Q: The target is a bacterial fluoroacetyl-CoA-specific thioesterase-like domain-containing protein: MEKPTEYTLTWEVTDEMTAKRIGSAGSKILSTPNMVALMEGAALELAKAYLDEGMTTVGAEIHCRHLAPTPVGMKVSATARLRSIERRKMWFDLEVFDEKGKCGEGSHLRIMVTPKGIQDKAGQ

The starting binder is an antibody Fv: VH: QITLKESGPTLVKPTQTLTLTCTVSGFSGKVPELHWIRQPPGKALEWLGVILLLGDTRYNAAFMSRLTITKDNSKNQVVLTMNNMDPVDTATYYCARYVYGPIDKHYWGQGTLVTVSS VL: DIQMTQSPSSLSASVGDRVTITCKASQDVLDELAWYQQKPGKAPKLLIYDATNRATGVPDRFSGSGYGTDFTFTISSLQPEDIATYFCQQLHSTPYTFGQGTKLEIK

Predicted complex (target, then binder):
């Protein structure tokens, strides 16, 4: 089977995902930090198809343009598309859609690592 | 398991185009990341370029104007094409696969000596 | 391009000696540096990856250290079979340049 080059992760927007949780008054819409989390989640899942046993990935860079509001109760989906793999670097293109259309876009870099490699960098 | 074999001409005249093929075995799916590296007799290794899993290429700028790397996933082959060969291009040419996992592994072909002379 | 300057160019040592080879990168390459052994007529063999990790089957006498621009490769106790040329390669950014090599001989 060919490895997938895209993956879509879908959430329903909840109250905990709004700007209200981060201090913005009166907003019942998906916050930018939670859009970023959805984007990273999609890329994380796609990356798994390219990992040997005992490997994971860590996020190193993410760019997000939040283009339109998504209200609580609406479904929102991030699609990650694999742009390139070079050495340990995996680049992704991200698009985010809700039931009204495109609401976000961006790019993301994930680095293939081992659990030992993560601990070594963290303990330095 | 994973093996690499370079094939192509061993003698090329100046100005001619060199075409070398690297045949890769021991995997399934798309031909993975594969590097071309050369070594002039008695000299250091020179990195020429790489073709990535999804088909993108990166070239050493010193060779970029005359170098093309392509692949054919159906034949498990990666092809190096280098135009306008010169006697200074005489070298052993290697293809190499770098595998990045819990422990890294590098697989190299045996190399093929290409002599450029009139 | 990132230049890799390797020293010494050649080295002669006795069996049992501690051998040290250095590689200096012209720019920060983090830990993305490999060390290779190359015997005459053969392709290079990976010894050390990511500056410090031994590849499969590489004896404990081979080690690497460094981060950033300054890297060291060490053979703790030289053996007769270690006669070879040793190269570093940075794998941080293309072109993935090699050092010029260090020819190691036994006295």
């Amino acid at each position: 089977m060919e490895k997938p080059t895209e993956y879509t992760l879908t959430w329903e927007v909840t109250d905990e995902m709004t700007a209200k949780r981060i201090g913005s008054a009166g907003s019942k819409i998906l916050s930018t930090p939670n859009m970023v989390a959805l984007m990273e989640g999609a890329a994380l899942e796609l990356a798994k198809a390219y990992l040997d046993e005992g490997m994971t990935t860590v996020g190193a860079e993410i760019h997000c343009r939040h283009l339109a509001p998504t209200p609580v109760g609406m479904k929102v989906s991030a699609t990650a598309r694999l742009r390139s793999i070079e050495r340990r670097k995996m680049w992704f293109d991200l698009e985010v859609f809700d039931e009204k259309g495109k609401c976000g876009e961006g790019s993301h870099l994930r680095i293939m690592v081992t659990p030992k490699g993560i601990q070594d960098k963290a303990g330095q | 398991q994973i093996t690499l074999k370079e094939s192509g001409p061993t003698l090329v005249k100046p100005t001619q185009t060199l075409t070398l093929t690297c045949t890769v075995s021991g995997f399934s799916g798309k031909v993975p990341e594969l590097h071309w590296i050369r070594q002039p007799p008695g000299k250091a290794l020179e990195w020429l370029g790489v073709i990535l899993l999804l088909g993108d290429t990166r070239y050493n700028a010193a060779f970029m104007s005359r170098l093309t790397i392509t692949k054919d996933n159906s034949k498990n082959q990666v092809v190096l094409t280098m135009n306008n060969m010169d006697p200074v291009d005489t070298a052993t040419y290697y293809c190499a696969r770098y595998v990045y996992g819990p422990i890294d592994k590098h697989y190299w072909g045996q190399g093929t000596l290409v002599t450029v002379s009139s | 391009d990132i230049q890799m300057t390797q020293s010494p160019s050649s080295l002669s040592a006795s069996v049992g000696d501690r051998v040290t080879i250095t590689c200096k990168a012209s720019q920060d390459v983090l830990d993305e540096l490999a060390w290779y052994q190359q015997k005459p007529g053969k392709a290079p063999k990976l010894l050390i990856y990511d500056a410090t990790n031994r590849a499969t089957g590489v004896p404990d006498r081979f080690s690497g250290s460094g981060y950033g621009t300054d890297f060291t490769f060490t053979i703790s106790s030289l053996q007769p079979e270690d006669i070879a040329t040793y190269f570093c390669q940075q794998l941080h950014s293309t072109p993935y340049t090699f050092g010029q090599g260090t020819k190691l001989e036994i006295k």

Where do they meet?

A: Every structure and binding outcome here is computed, with nothing measured. The site centres on the target's Glu86, at the end of a strand, and Arg87 and Arg88 in the following loop. Antibody residues carry HC for heavy chain or LC for light chain, numbered sequentially along each; unlabelled residues are the target's.

Q: What happens on changing HC leucine 52 to arginine?

A: This CDR-H2 leucine rests against Glu86. The design is predicted to bind more weakly than the start. Arginine touches Glu86 without forming a salt bridge, while LC Tyr96 loses its contacts with Glu86 and Arg87, and LC Leu91 its backbone hydrogen bond to Arg87. The longer side chain may disturb its neighbours.

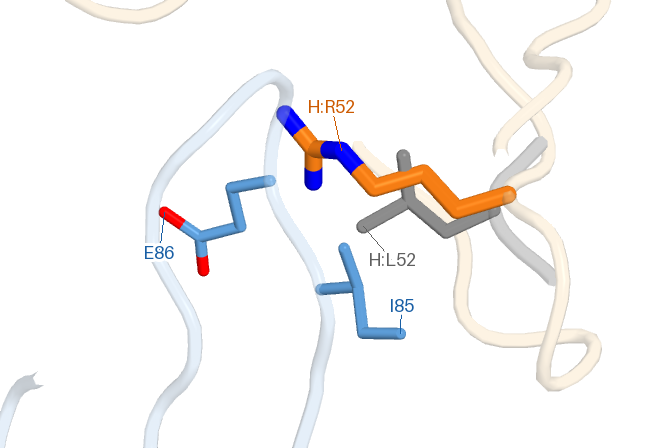
HC leucine 52 (gray) to arginine (orange), with the target's Ile85 and Glu86 in blue. Each close-up shows one of several predicted models, with close polar atoms joined by dashes; some don't hold up in repeat predictions, and the text doesn't count them.

Q: And HC isoleucine 103 to glutamate, in CDR-H3?

A: The isoleucine has no steady target contact, and predicted binding stays about level. Glutamate finds no partner either. HC Tyr100 gains packing on Met55 and Met112, Arg88 trades a salt bridge with HC Asp104 for one with LC Asp31, and LC Tyr96 leaves Arg87. These shifts may cancel.

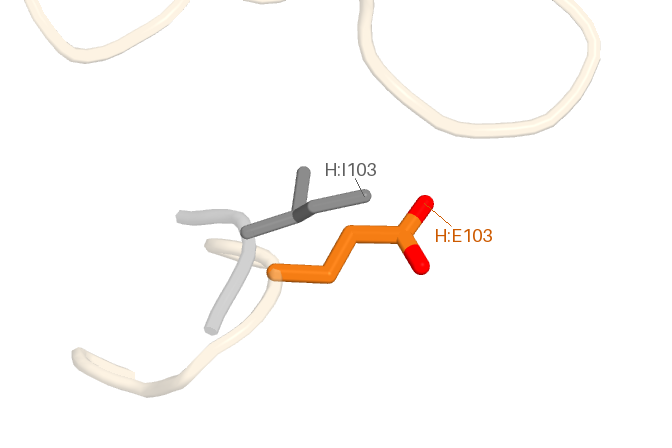
HC isoleucine 103 to glutamate, with no target residue close enough to draw.

Q: What about HC leucine 53 to alanine?

A: This CDR-H2 leucine lies against Tyr50. The design is expected to bind about as well as the start. That contact goes, as does LC Tyr96's with Arg87, while HC Leu54 reaches Ser84. This leucine seems dispensable.

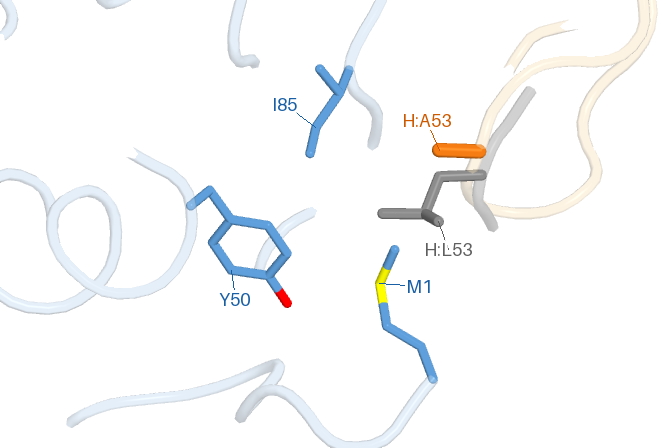
HC leucine 53 to alanine, near the target's Met1, Tyr50 and Ile85.

Q: How does HC glycine 101 to aspartate fare?

A: This CDR-H3 glycine grazes Asp52 and Met55. A weaker binder is expected. Aspartate presses against Asp52, and the two negative charges probably repel.

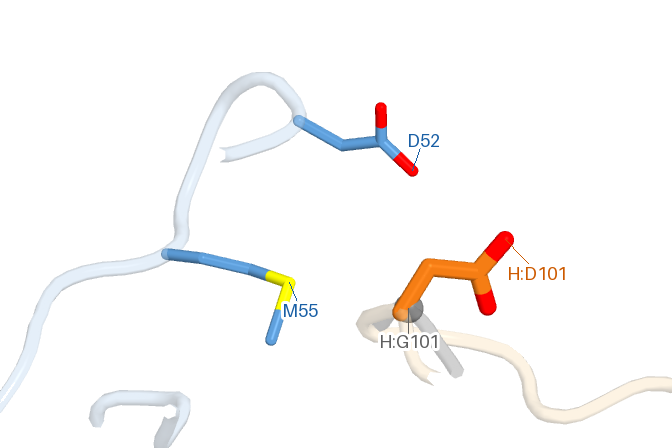
HC glycine 101 to aspartate, beside the target's Asp52 and Met55.

Q: And HC leucine 52 to valine?

A: Replacing the leucine that touches Glu86 gives a design predicted to bind more weakly. Valine contacts both Ile85 and Glu86, so lost contacts do not explain it. Its shorter, beta-branched shape may fit less well.

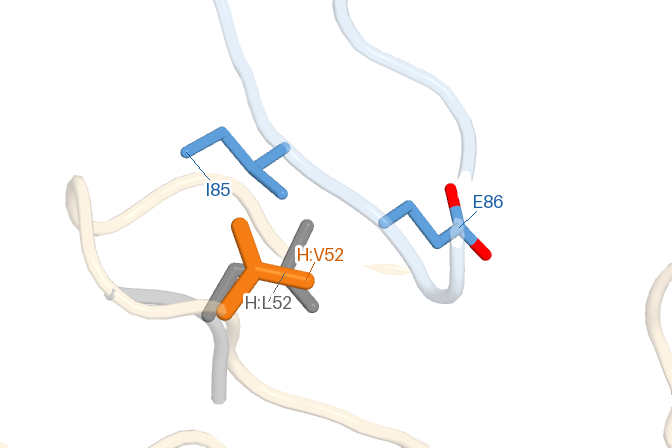
HC leucine 52 to valine, with the target's Ile85 and Glu86.

Q: What does LC serine 93 to lysine do?

A: This CDR-L3 serine makes no lasting contact, and expected binding hardly moves. Lysine also stays free of the target, though LC Tyr67 picks up Gln124.

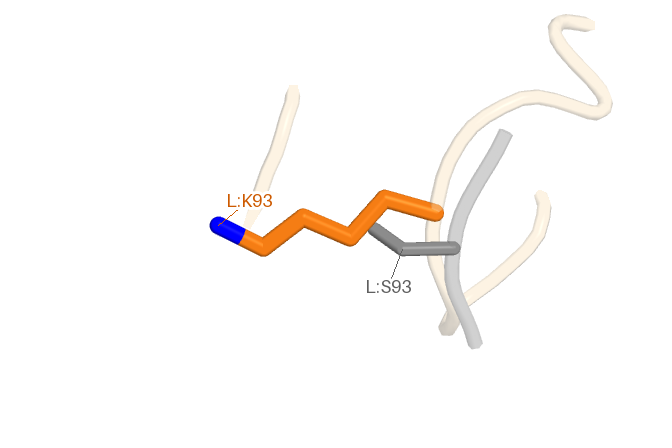
LC serine 93 to lysine, with no target residue in drawing range.

Q: What about HC aspartate 104 to tryptophan together with LC aspartate 31 to glutamate?

A: These aspartates, in CDR-H3 and CDR-L1, form salt bridges with Arg88 and Lys121 respectively. The design is expected to be a far weaker binder, and no reliable complex emerges. Swapping an Arg88 partner for a bulky ring may be costly, but neither change is tested alone.

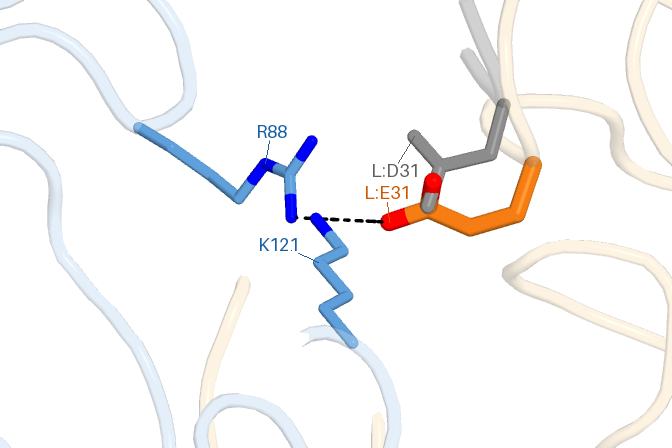
LC aspartate 31 to glutamate, near the target's Arg88 and Lys121.

Q: And HC leucine 52 to alanine?

A: This trims the side chain against Glu86 to a methyl group. The design is predicted to bind far more weakly, with its placement too uncertain to read contacts. Since valine costs less, leucine's bulk probably fills a space that matters.

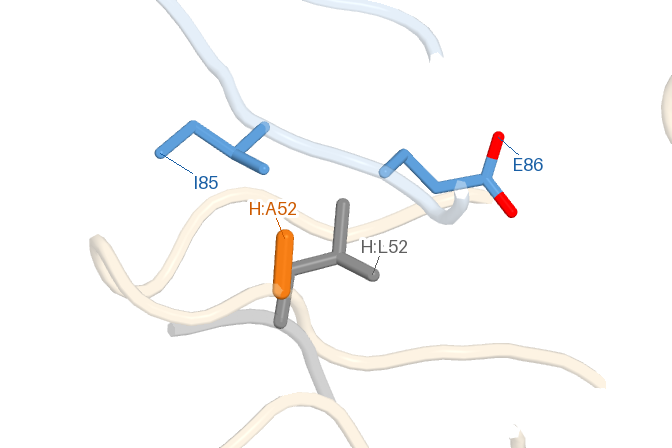
HC leucine 52 to alanine, with the target's Ile85 and Glu86.

Q: How about HC leucine 52 to phenylalanine with HC tyrosine 100 to lysine?

A: The leucine meets Glu86, and the CDR-H3 tyrosine lies against Arg87 and Arg88. A much weaker binder is expected, with no dependable binding geometry. Phenylalanine might crowd the site and lysine might repel the arginines, but their effects cannot be separated.

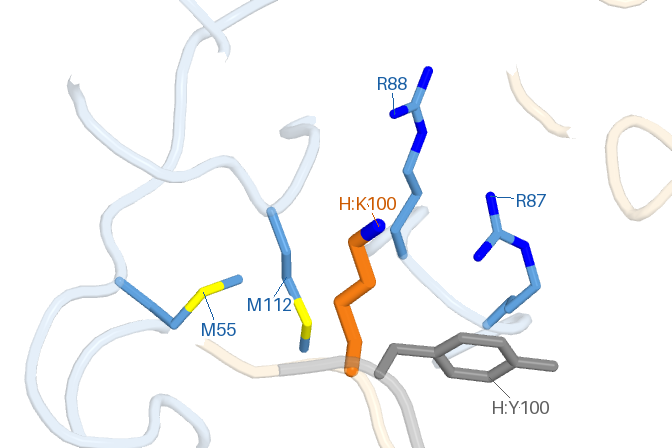
HC tyrosine 100 to lysine, among the target's Met55, Arg87, Arg88 and Met112.

Q: The start is still the running best. What about HC leucine 34 to aspartate?

A: This CDR-H1 leucine has no stable target contact. The design is predicted to bind more tightly and becomes the running best. Aspartate makes none either, but HC Lys30 now touches Lys3 and Leu51 and hydrogen bonds to the Leu51 backbone. The change may reposition the loop.

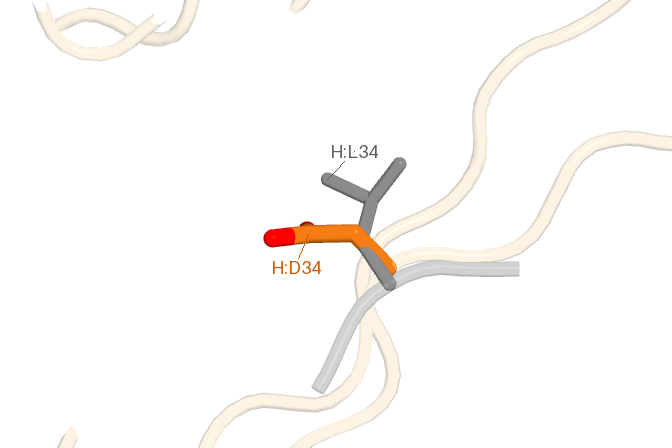
HC leucine 34 to aspartate, with no target residue near enough to show.

Q: On that background, what does LC histidine 92 to lysine do?

A: This CDR-L3 histidine only brushes Lys89. Predicted binding is about unchanged, so histidine stays. Lysine finds no steady partner, and new packing of HC Leu53 and HC Leu54 on Ile85 brings no evident benefit.

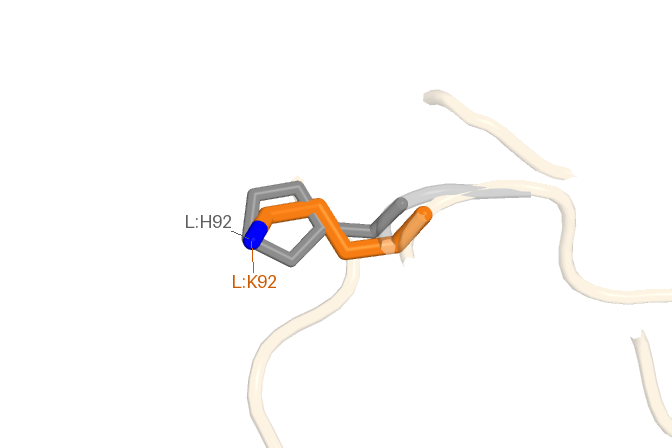
LC histidine 92 to lysine, with no target residue close enough to draw.

Q: And HC isoleucine 103 to glutamate with HC lysine 105 to glutamate?

A: Neither original CDR-H3 residue holds the target steadily. This is expected to be a stronger binder, and both changes carry forward. HC Glu103 just grazes Arg88 and HC Glu105 stays free, but HC Tyr100 gains a hydrogen bond to Arg87, the HC Gly101 backbone gains one to Arg88, and HC Glu33 meets Glu86. Contacts lapse between HC Lys30 and Lys3, HC Leu54 and Ser84, and LC Asp50 and Arg88.

A more negative loop plausibly suits the arginines. HC Glu103 alone made little difference on the earlier background, so the gain could reflect HC Glu105, the pair or the new context.

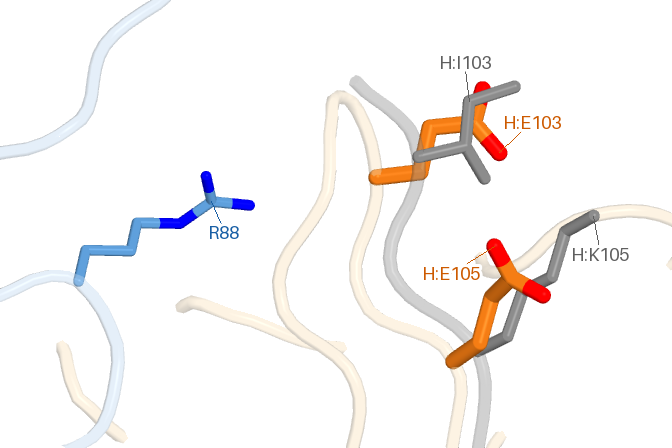
HC isoleucine 103 and HC lysine 105, each changed to glutamate, with the target's Arg88.

Q: What about HC proline 32 to glutamine?

A: This CDR-H1 proline lacks a steady target contact. The design is predicted to bind more tightly and takes over as the running best. Glutamine also lacks one, but HC Val31 reaches Met112, HC Glu33 shifts its packing from Glu86 to Arg87, and HC Leu54 regains Ser84. Removing proline's backbone constraint may let the loop settle better.

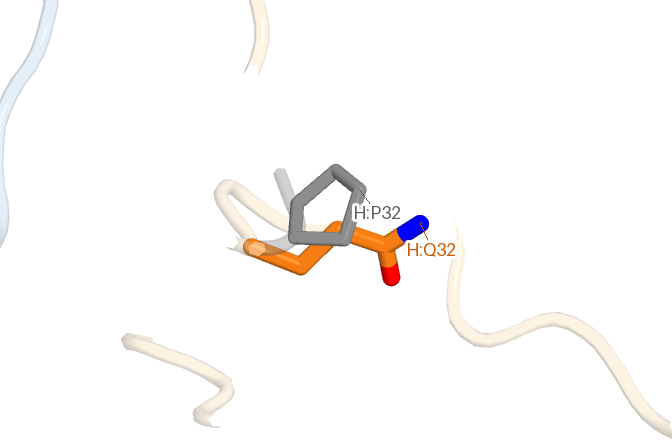
HC proline 32 to glutamine, with no target residue in drawing range.

Q: How does HC glutamate 33 to aspartate fare alongside LC serine 93 to lysine?

A: The CDR-H1 glutamate touches Arg87 and hydrogen bonds to its backbone, while the serine has no steady partner. Expected binding is similar, and neither change is kept. Aspartate preserves the hydrogen bond but loses the packing, perhaps offset by LC Tyr96 meeting Arg87. Lysine remains unengaged.

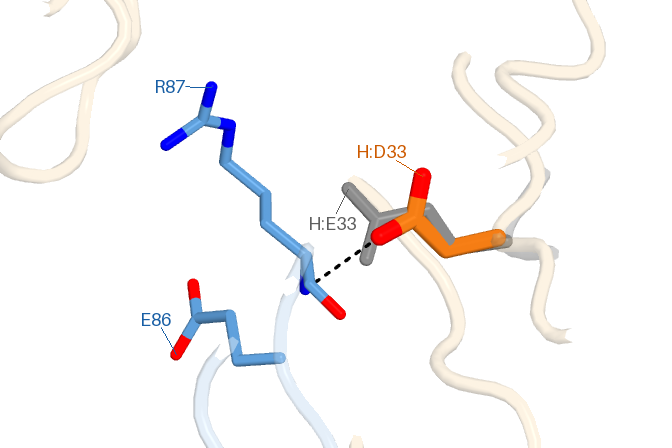
HC glutamate 33 to aspartate, beside the target's Glu86 and Arg87.

Q: And HC tyrosine 100 to tryptophan?

A: Tyrosine now lies against Arg87 and Arg88 and hydrogen bonds to Arg87. The design is expected to be a weaker binder than the running best. Tryptophan keeps only the Arg87 packing. LC Glu32 gains packing there, but HC Glu33 loses it and LC Leu91 loses its hydrogen bond. The larger ring, lacking a hydroxyl, probably fits this network poorly.

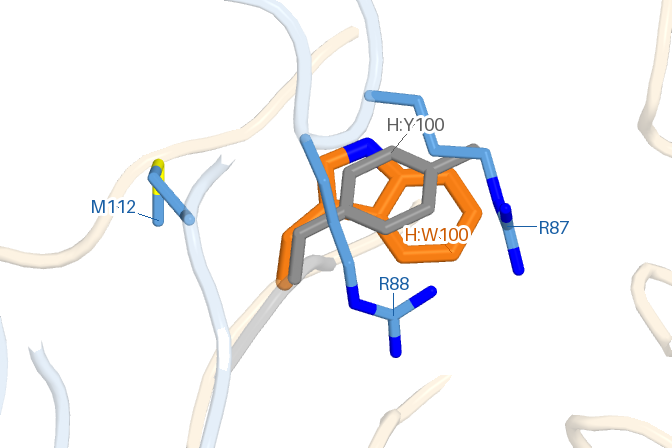
HC tyrosine 100 to tryptophan, with the target's Arg87, Arg88 and Met112.

Q: What about HC tyrosine 100 to arginine?

A: The same contacts with both arginines are at stake. The design is predicted to bind more weakly. The new positive charge sits close to Arg87 and Arg88. Arg87 gains a salt bridge with HC Asp104 but loses those with LC Glu32 and LC Asp50, plus its hydrogen bond with LC Leu91. Repulsion probably displaces it.

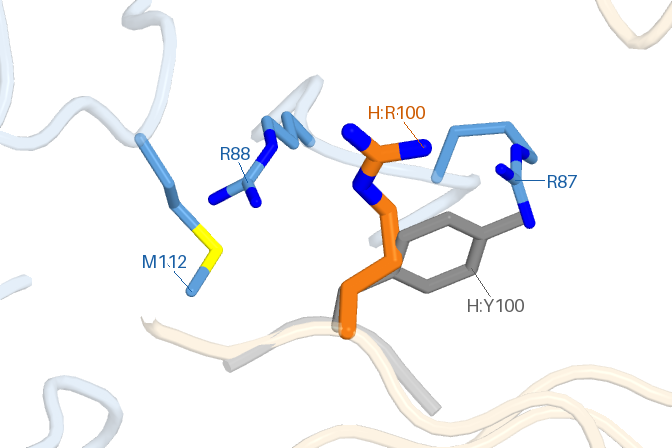
HC tyrosine 100 to arginine, with the target's Arg87, Arg88 and Met112.

Q: Which design is best overall?

A: It carries HC leucine 34 to aspartate, HC isoleucine 103 to glutamate, HC lysine 105 to glutamate and HC proline 32 to glutamine: VH: QITLKESGPTLVKPTQTLTLTCTVSGFSGKVQEDHWIRQPPGKALEWLGVILLLGDTRYNAAFMSRLTITKDNSKNQVVLTMNNMDPVDTATYYCARYVYGPEDEHYWGQGTLVTVSS VL: DIQMTQSPSSLSASVGDRVTITCKASQDVLDELAWYQQKPGKAPKLLIYDATNRATGVPDRFSGSGYGTDFTFTISSLQPEDIATYFCQQLHSTPYTFGQGTKLEIK

It is predicted to bind far more tightly than the start, in a confidently modelled complex. None of the changed residues holds the target steadily, so their benefit appears indirect. In CDR-H1, HC Phe27 meets Met1, HC Lys30 forms a salt bridge with Asp52, and HC Val31 rests on Tyr50 and Met112.

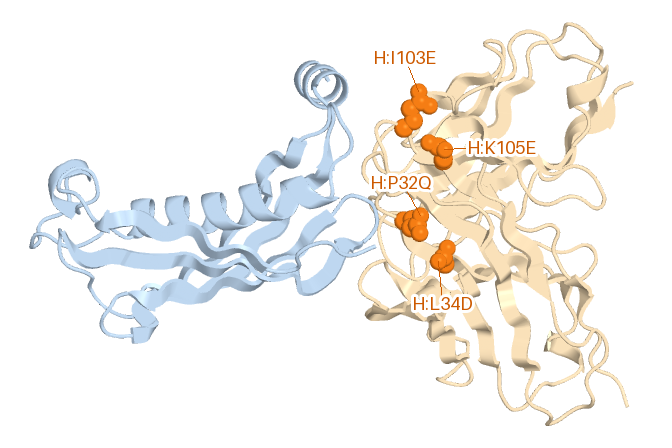
The final complex, with the target pale blue, the binder pale orange and the changed side chains as orange spheres.

Q: So what does this target want from a binder?

A: The predictions favor acidic partners for its basic residues: LC Glu32 for Arg87 and Lys89, LC Asp50 for Arg87, HC Asp104 for Arg88 and LC Asp31 for Lys121. They favor tyrosine at HC 100 against both arginines, and either acid at HC 33 for the Arg87 backbone. Glu86 suits a medium-sized hydrophobic leucine at HC 52, with polar support from HC Arg58 and LC Tyr96. Behind these contacts, they favor polar HC Gln32 and HC Asp34 and a more acidic CDR-H3.

They argue against shrinking HC Leu52 or making it arginine, placing positive charge or a larger ring at HC 100, and putting an acid at HC 101 beside the target's Asp52.